# Nanobody mutations against L-rhamnose mutarotase

The target was L-rhamnose mutarotase from an Acidobacteriota bacterium, possibly a single domain of the protein.

Target sequence: MRQAFILTIRPGMEERYRETHRAVWPELIVEASRAGIRNHSSFVNGRTVFVYVEADNIDEANEKLMQVPIKLRWNKFMEDILEPGSTPLEEVFHMD

Starting nanobody (VHH, 112 residues): EVQLVESGGGLVQAGGSLRLSCVASGITISDDNLAWYRQPPGNERDWVATIFEDYTYYADSVKGRFTVSRDNAKNTLYLQMNSLEPEDTATYYCWDDDNKIWGQGTLVTVSS

Predicted structure:
Amino acid sequence: MRQAFILTIRPGMEERYRETHRAVWPELIVEASRAGIRNHSSFVNGRTVFVYVEADNIDEANEKLMQVPIKLRWNKFMEDILEPGSTPLEEVFHMD
Amino acid sequence: EVQLVESGGGLVQAGGSLRLSCVASGITISDDNLAWYRQPPGNERDWVATIFEDYTYYADSVKGRFTVSRDNAKNTLYLQMNSLEPEDTATYYCWDDDNKIWGQGTLVTVSS
């Protein structure tokens, strides 16, 4: 299963976003894998972030992640960098 | 003054075991996000293990051989290292992410 969405970087935080994502906390990556995330890519253009993720069950993986303390700590860390909220994207084409 | 001090490093034969300690002074570490890192000779500092609340995390290279733990009464973080390999040779550092403090390091050398 695949999911994509848009996040918005706060004005002036573009390089900060890049810095934190070059060194994502290792323990967060471990928890994402435990939750079933297999692919996660973030693409940046200006203040716009395009996120793509894959898992066997996206909703279940996201639910598991939101219950672990290290993910909540990461979300709080990102509050100064990202504007709140996300924009879901509709998948309109897929090729294996 | 706030300090983290590692100890327990030394020379050990491959297949052996060591227990590293990191004692905190000037702060209480019982609720902190605590980690072990290591720097092999001539290389960058690599993540080894983390303990946060009741959760523990390990790098793939040490999983099943190393165990991170803490003793809140002694204000101490531990790393139990079993089945040591020459590739585990490094200076080991403790890290407190809440206070942004590194220890001074303790050298572990694993000989063939």

The site was mostly helical, with target P26, E27, V30, E31 and R34 in one stretch and P69, I70 and R73 in another. Numbering is sequential along each chain and follows no antibody scheme, and residues belong to the nanobody unless marked as the target's.

Every structure and every effect on binding was computed, not measured. Each design was made from, and compared with, the best so far, called the baseline.

## 1. Y55R

Y55 in CDR2 rested against target P69. Arginine here was strongly disfavored by the calculation. No reliable binding pose emerged, so the contacts offered no explanation.

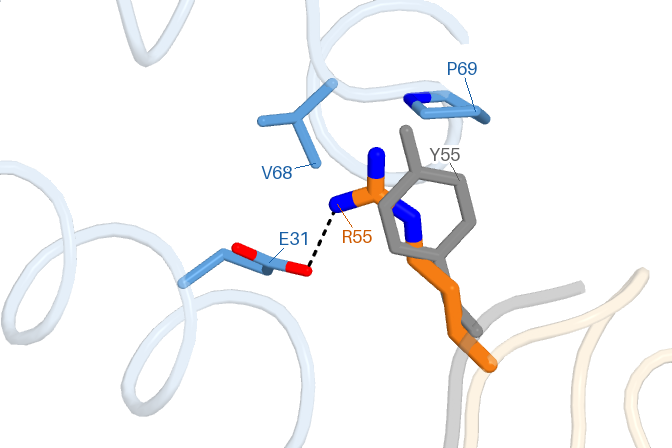
Y55R near target E31, V68 and P69, with the old side chain gray, the new one orange and target residues blue. Here and below, any dashes link polar atoms that lie close in one sampled model; the text counts only contacts that most of the models share.

## 2. Y57F

Y57 in CDR2 lay across target E27, V30, E31 and R34 and hydrogen-bonded to target E31. Removing its hydroxyl was predicted to destabilize the complex severely. The nanobody could not be placed with confidence. Since phenylalanine keeps the ring, the hydrogen bond was probably an important anchor.

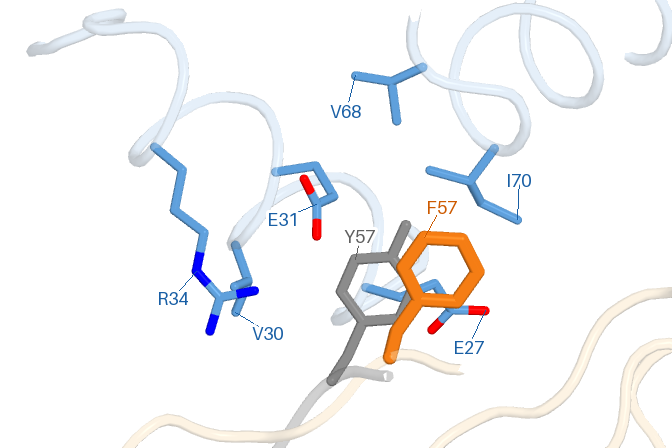
Y57F among target E27, V30, E31 and R34.

## 3. Y55L+T56L+D97Q

In CDR2, Y55 touched target P69 and T56 made a backbone hydrogen bond to target R34, while D97 in CDR3 formed a salt bridge with target R73. Together the mutations left predicted stability about unchanged, and the baseline stayed.

L55 still touched target P69, L56 had no lasting contact, and Q97 packed against target W25. Y57 lost its packing on target R34. Gains and losses may have cancelled.

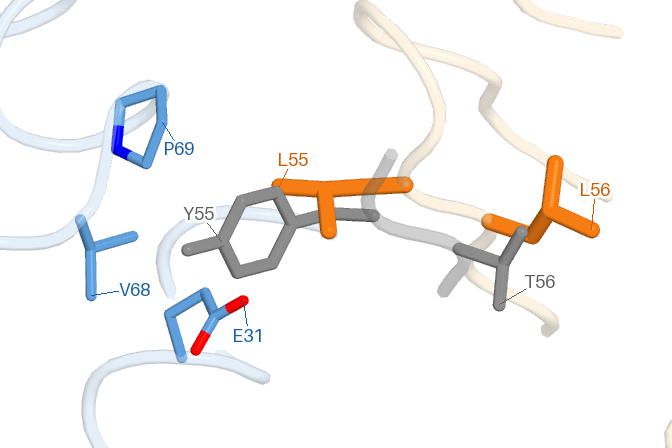
Y55L+T56L with target E31, V68 and P69.

## 4. N33L

N33 in CDR1 hydrogen-bonded to target E27. The calculation heavily disfavored leucine and found no dependable pose. Leucine is similar in size but nonpolar, so it may have covered the carboxylate without supplying a hydrogen bond.

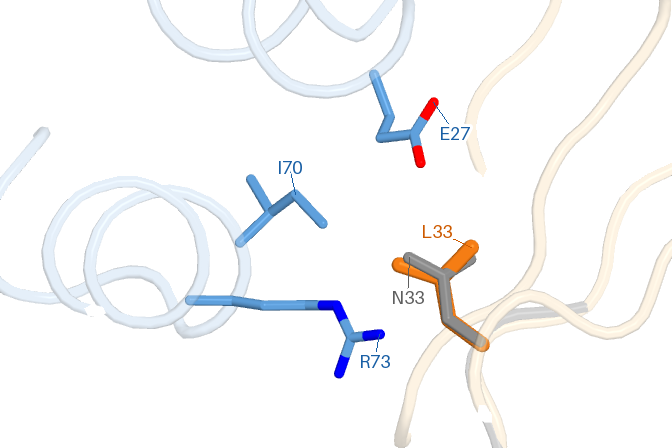
N33L laid onto the baseline pose, with target E27, I70 and R73.

## 5. D97R

This mutation reversed the charge of D97, a salt-bridge partner of target R73. It was predicted to stabilize the complex and entered the baseline.

R97 formed a salt bridge with target E27 and packed against target W25. Arginine's long chain and flat, charged tip suit neighboring acidic and aromatic residues, which likely outweighed the lost pairing.

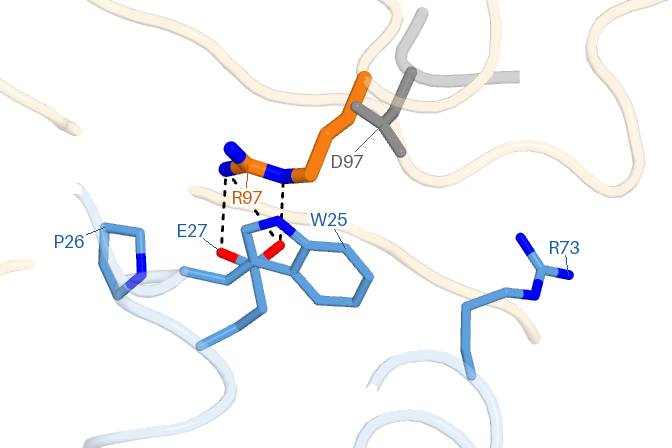
D97R with target W25, P26, E27 and R73.

## 6. D98E

D98 in CDR3 formed a salt bridge with target R73. Glutamate was favored by the calculation, making D97R+D98E the baseline. E98 kept the same partner, so its extra methylene may simply have allowed a better approach.

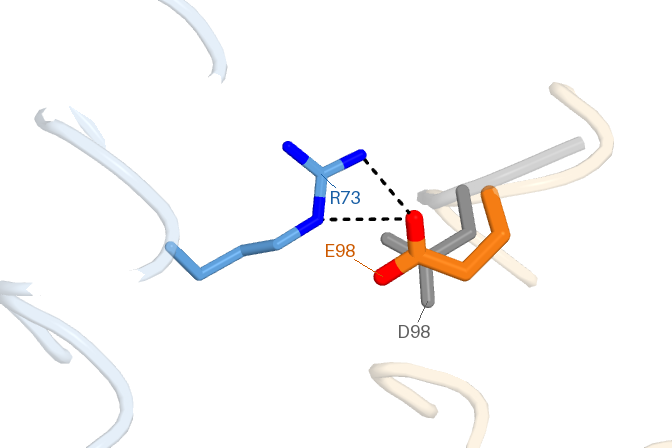
D98E beside target R73.

## 7. Y55R

Y55, still against target P69, was again replaced by arginine. This time the calculation was essentially indifferent, and tyrosine stayed.

R55 formed a salt bridge with target E31 but sat near the positive target R34, so attraction and repulsion may have balanced. The contrast with design 1 suggested that the CDR3 mutations had made the pose less dependent on Y55.

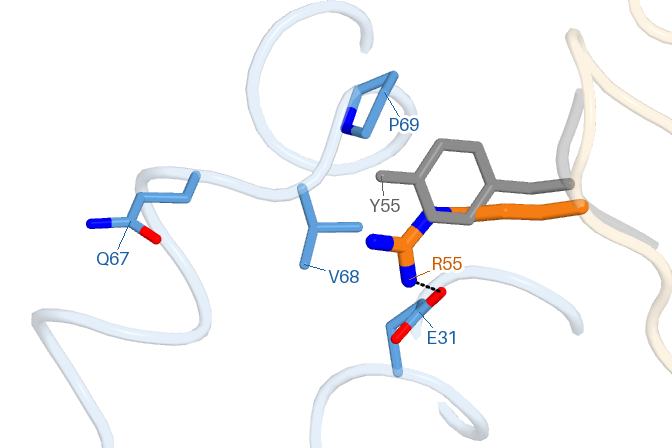
Y55R with target E31, Q67, V68 and P69.

## 8. N33S

N33, hydrogen-bonded to target E27, was shortened to serine. Predicted stability hardly moved, and the mutation was not kept.

S33 preserved the bond, suggesting that a small polar residue could suffice. Elsewhere, target R73 gained a backbone hydrogen bond with nanobody D31 and packing from E98, while K100 came near the like-charged target R16.

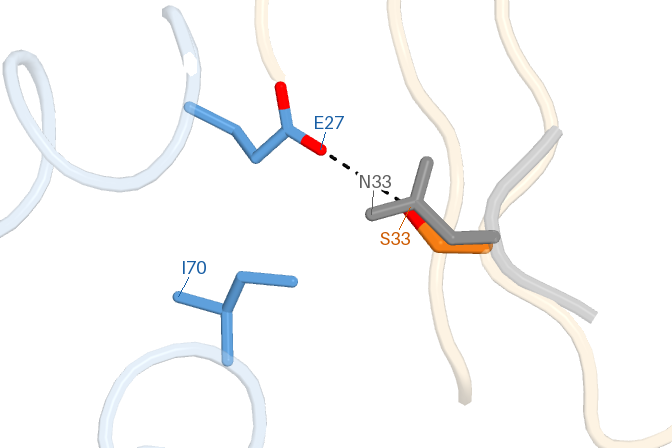
N33S beside target E27 and I70.

## 9. N33Y

A much larger polar residue replaced N33 at its bond to target E27. The design was disfavored by the calculation.

Y33 kept that bond and packed against target E27 and I70. However, Y57 traded its packing on target V30 and its bond to target E31 for contacts with target I70. E53 left target P69, and framework W47 gained contact with target E27. The bulky ring probably shifted the surrounding interface.

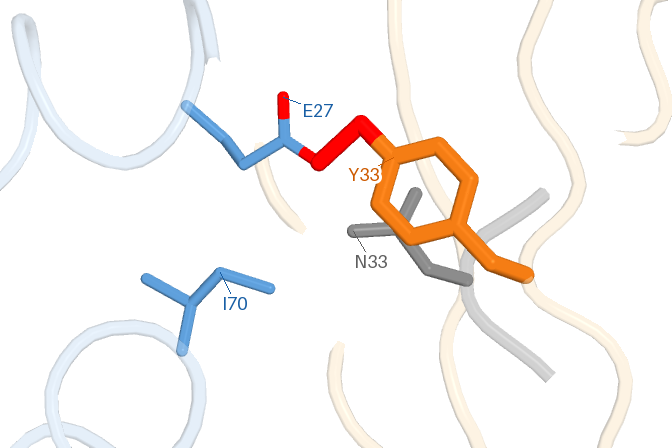
N33Y with target E27 and I70.

## 10. R97K

R97 packed against target W25 and paired with target E27. Lysine was predicted to destabilize the complex. It retained the salt bridge but lost the tryptophan contact, suggesting that charge supplied only part of arginine's benefit.

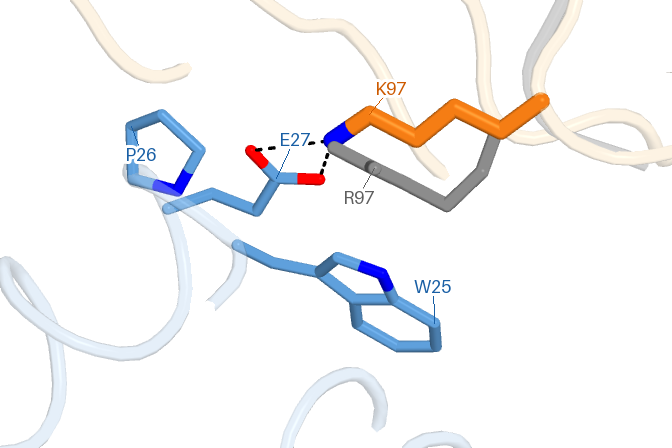
R97K near target W25, P26 and E27.

## 11. R97F

An uncharged ring replaced R97, the partner of target W25 and E27. The calculation strongly disfavored it.

F97 packed against target W25 and P26 but could form no salt bridge, and K100 approached target R16. Read with design 10, this implied that packing and charge both mattered, with charge perhaps counting for more.

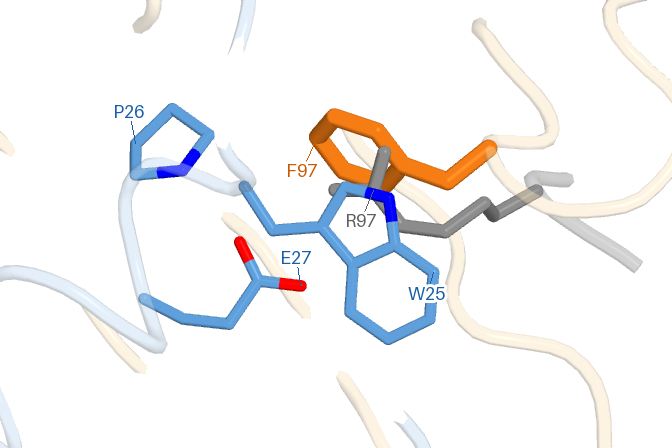
R97F near target W25, P26 and E27.

## 12. E98Q

E98, salt-bridged to target R73, became its neutral amide. The predicted effect was negligible, and glutamate remained.

Q98 hydrogen-bonded to target R73, while N33 lost its bond to target E27. Since glutamine matched glutamate and the shorter aspartate did less well, reach seemed more important than charge here.

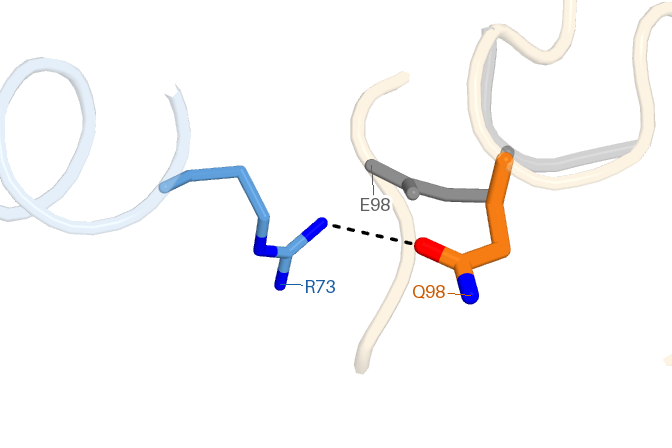
E98Q beside target R73.

## 13. N33I+T50R+Y55G

N33 and CDR2 residue T50 both hydrogen-bonded to target E27, T50 also packed against it, and Y55 touched target P69. A large destabilization was predicted, with no trustworthy pose. Isoleucine may have behaved like leucine at 33, but the mutations' effects could not be separated.

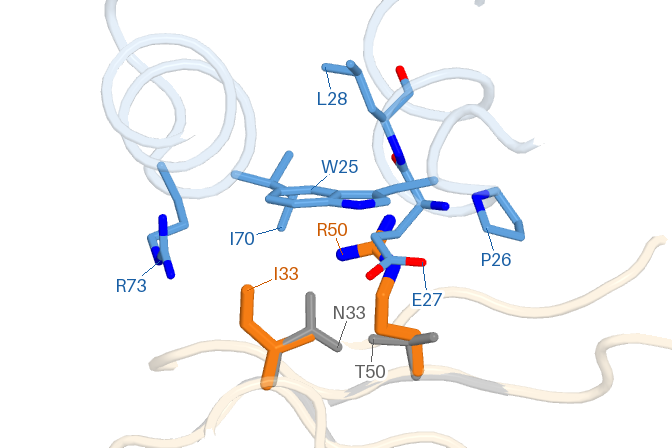
N33I+T50R laid onto the baseline pose, with target W25, E27, I70 and R73.

## 14. N33L

Leucine again replaced N33, whose partner, target E27, now also paired with R97. The design was strongly disfavored and again lacked a reliable pose. The CDR3 mutations apparently could not offset a nonpolar side chain beside that carboxylate.

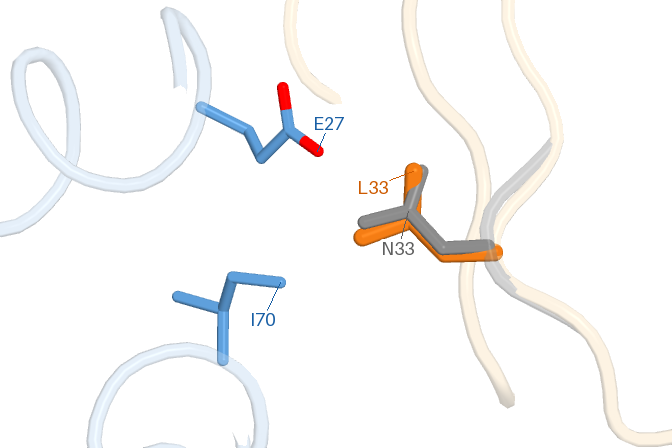
N33L laid onto the baseline pose, with target E27 and I70.

## 15. F52T

The ring of F52 in CDR2 lay against target P69, I70 and R73. Threonine was predicted to destabilize the complex.

T52 made no persistent contact, N33 lost its bond to target E27, and E53 came away from target P69. Threonine was probably too short to cover this patch and steady its neighbors.

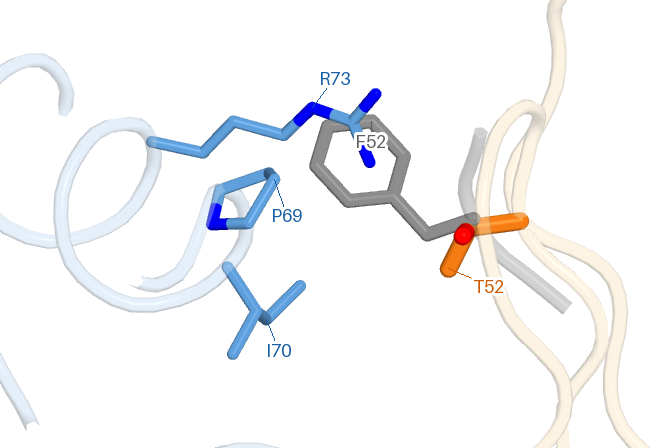
F52T with target P69, I70 and R73.

## 16. T50S+F52Y+T56L

T50 bonded to and packed against target E27, F52 covered target P69, I70 and R73, and T56 by now only grazed target R34. The calculation favored the combination, and all three mutations joined the baseline.

S50 and Y52 kept their predecessors' contacts, and L56 made a backbone hydrogen bond to target R34. CDR2 may have fitted more closely while retaining its hydroxyl at 50 and ring at 52, but no single mutation could be credited.

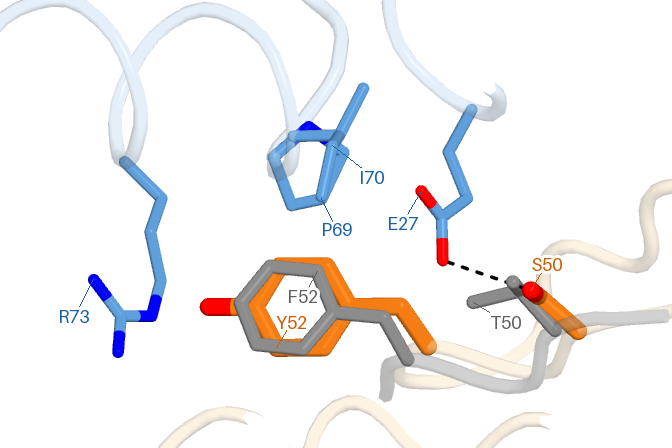
T50S+F52Y with target E27, P69, I70 and R73.

## 17. N33S+S50T+Y55R

N33 and S50 hydrogen-bonded to target E27, and Y55 now rested on target V68 and P69. This set was disfavored by the calculation.

S33 only brushed target E27 and I70, whereas T50 kept the contacts of S50. R55 packed and salt-bridged with target E31, close to target R34. N33S and Y55R had each been neutral earlier, so the cost could have come from combining them, from the changed baseline or from S50T.

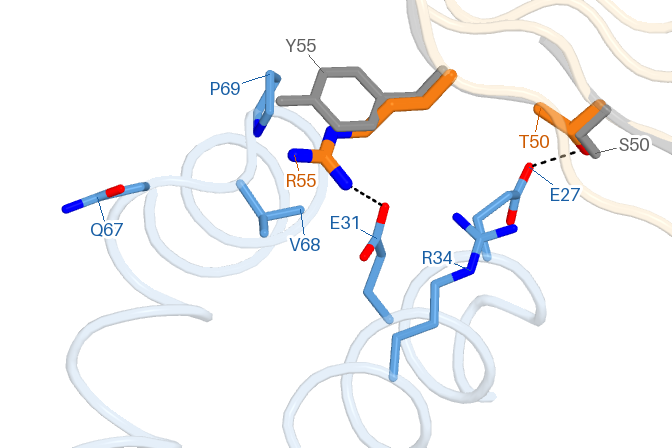
S50T+Y55R with target E27, E31, R34, V68 and P69.

## 18. Y52R

Y52 covered target P69, I70 and R73. Arginine was predicted to destabilize the complex greatly.

R52 made only glancing contact with target I70. The L56 backbone bond to target R34 and the E98 salt bridge to target R73 both disappeared. Lost ring packing, compounded by a positive charge near target R73, was the likely cause.

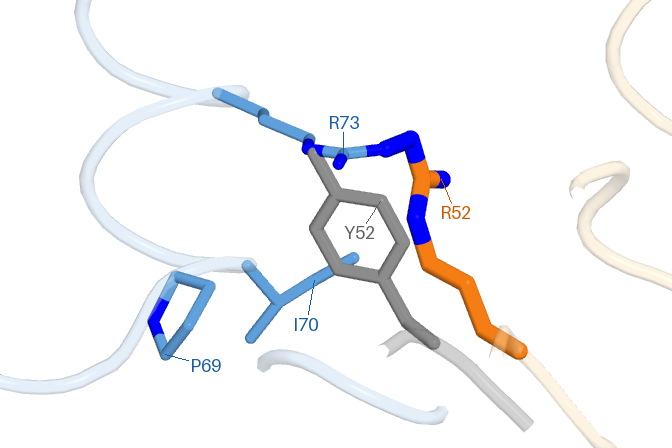
Y52R with target P69, I70 and R73.

## 19. E53G+Y57F+R97V

E53 in CDR2 touched target P69, Y57 lay along the helix and bonded to target E31, and R97 engaged target W25 and E27. The calculation heavily disfavored the design and gave no confident placement. Earlier results made both Y57F and the loss of R97 plausible causes, while the effect of E53G remained unknown.

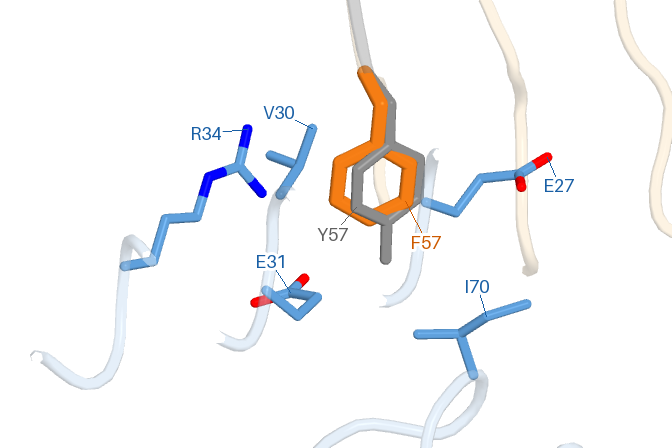
Y57F laid onto the baseline pose, with target E27, V30, E31, R34 and I70.

## Final design and target preferences

The best overall was design 16, carrying T50S+F52Y+T56L+D97R+D98E. It was strongly favored over the starting nanobody by the calculation, and its interface was predicted with moderate confidence.

Final sequence: EVQLVESGGGLVQAGGSLRLSCVASGITISDDNLAWYRQPPGNERDWVASIYEDYLYYADSVKGRFTVSRDNAKNTLYLQMNSLEPEDTATYYCWDRENKIWGQGTLVTVSS

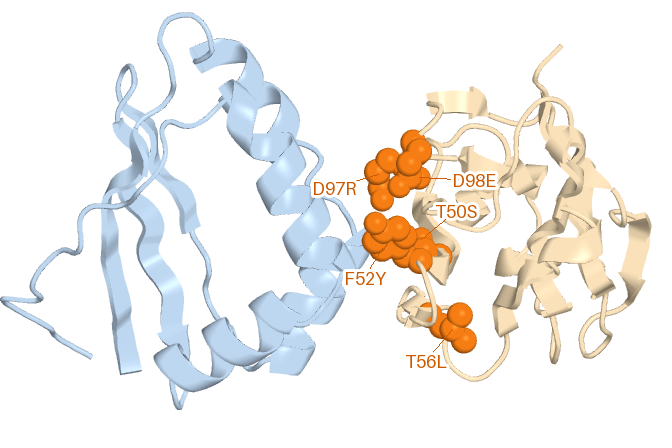
The final complex, with the target pale blue, the nanobody pale orange and side chains that differ from the start as orange spheres.

The predictions favored surrounding target E27 with polar partners: a compact hydrogen-bonding residue at 33, a small hydroxyl residue at 50, and arginine at 97, which also reached target W25. They favored an aromatic ring at 52 over target P69, I70 and R73, tyrosine at 57 to bond with target E31, and glutamate or glutamine at 98 to reach target R73. Position 55 tolerated change only in some backgrounds, and 56 bonded through the backbone. W47 packed against target P26 and V30 but was never varied.

The changes to avoid, by these predictions, were a nonpolar or bulky residue at 33, a small or positive residue at 52, removal of the hydroxyl at 57, and any replacement of R97 that gave up either its salt bridge or its packing.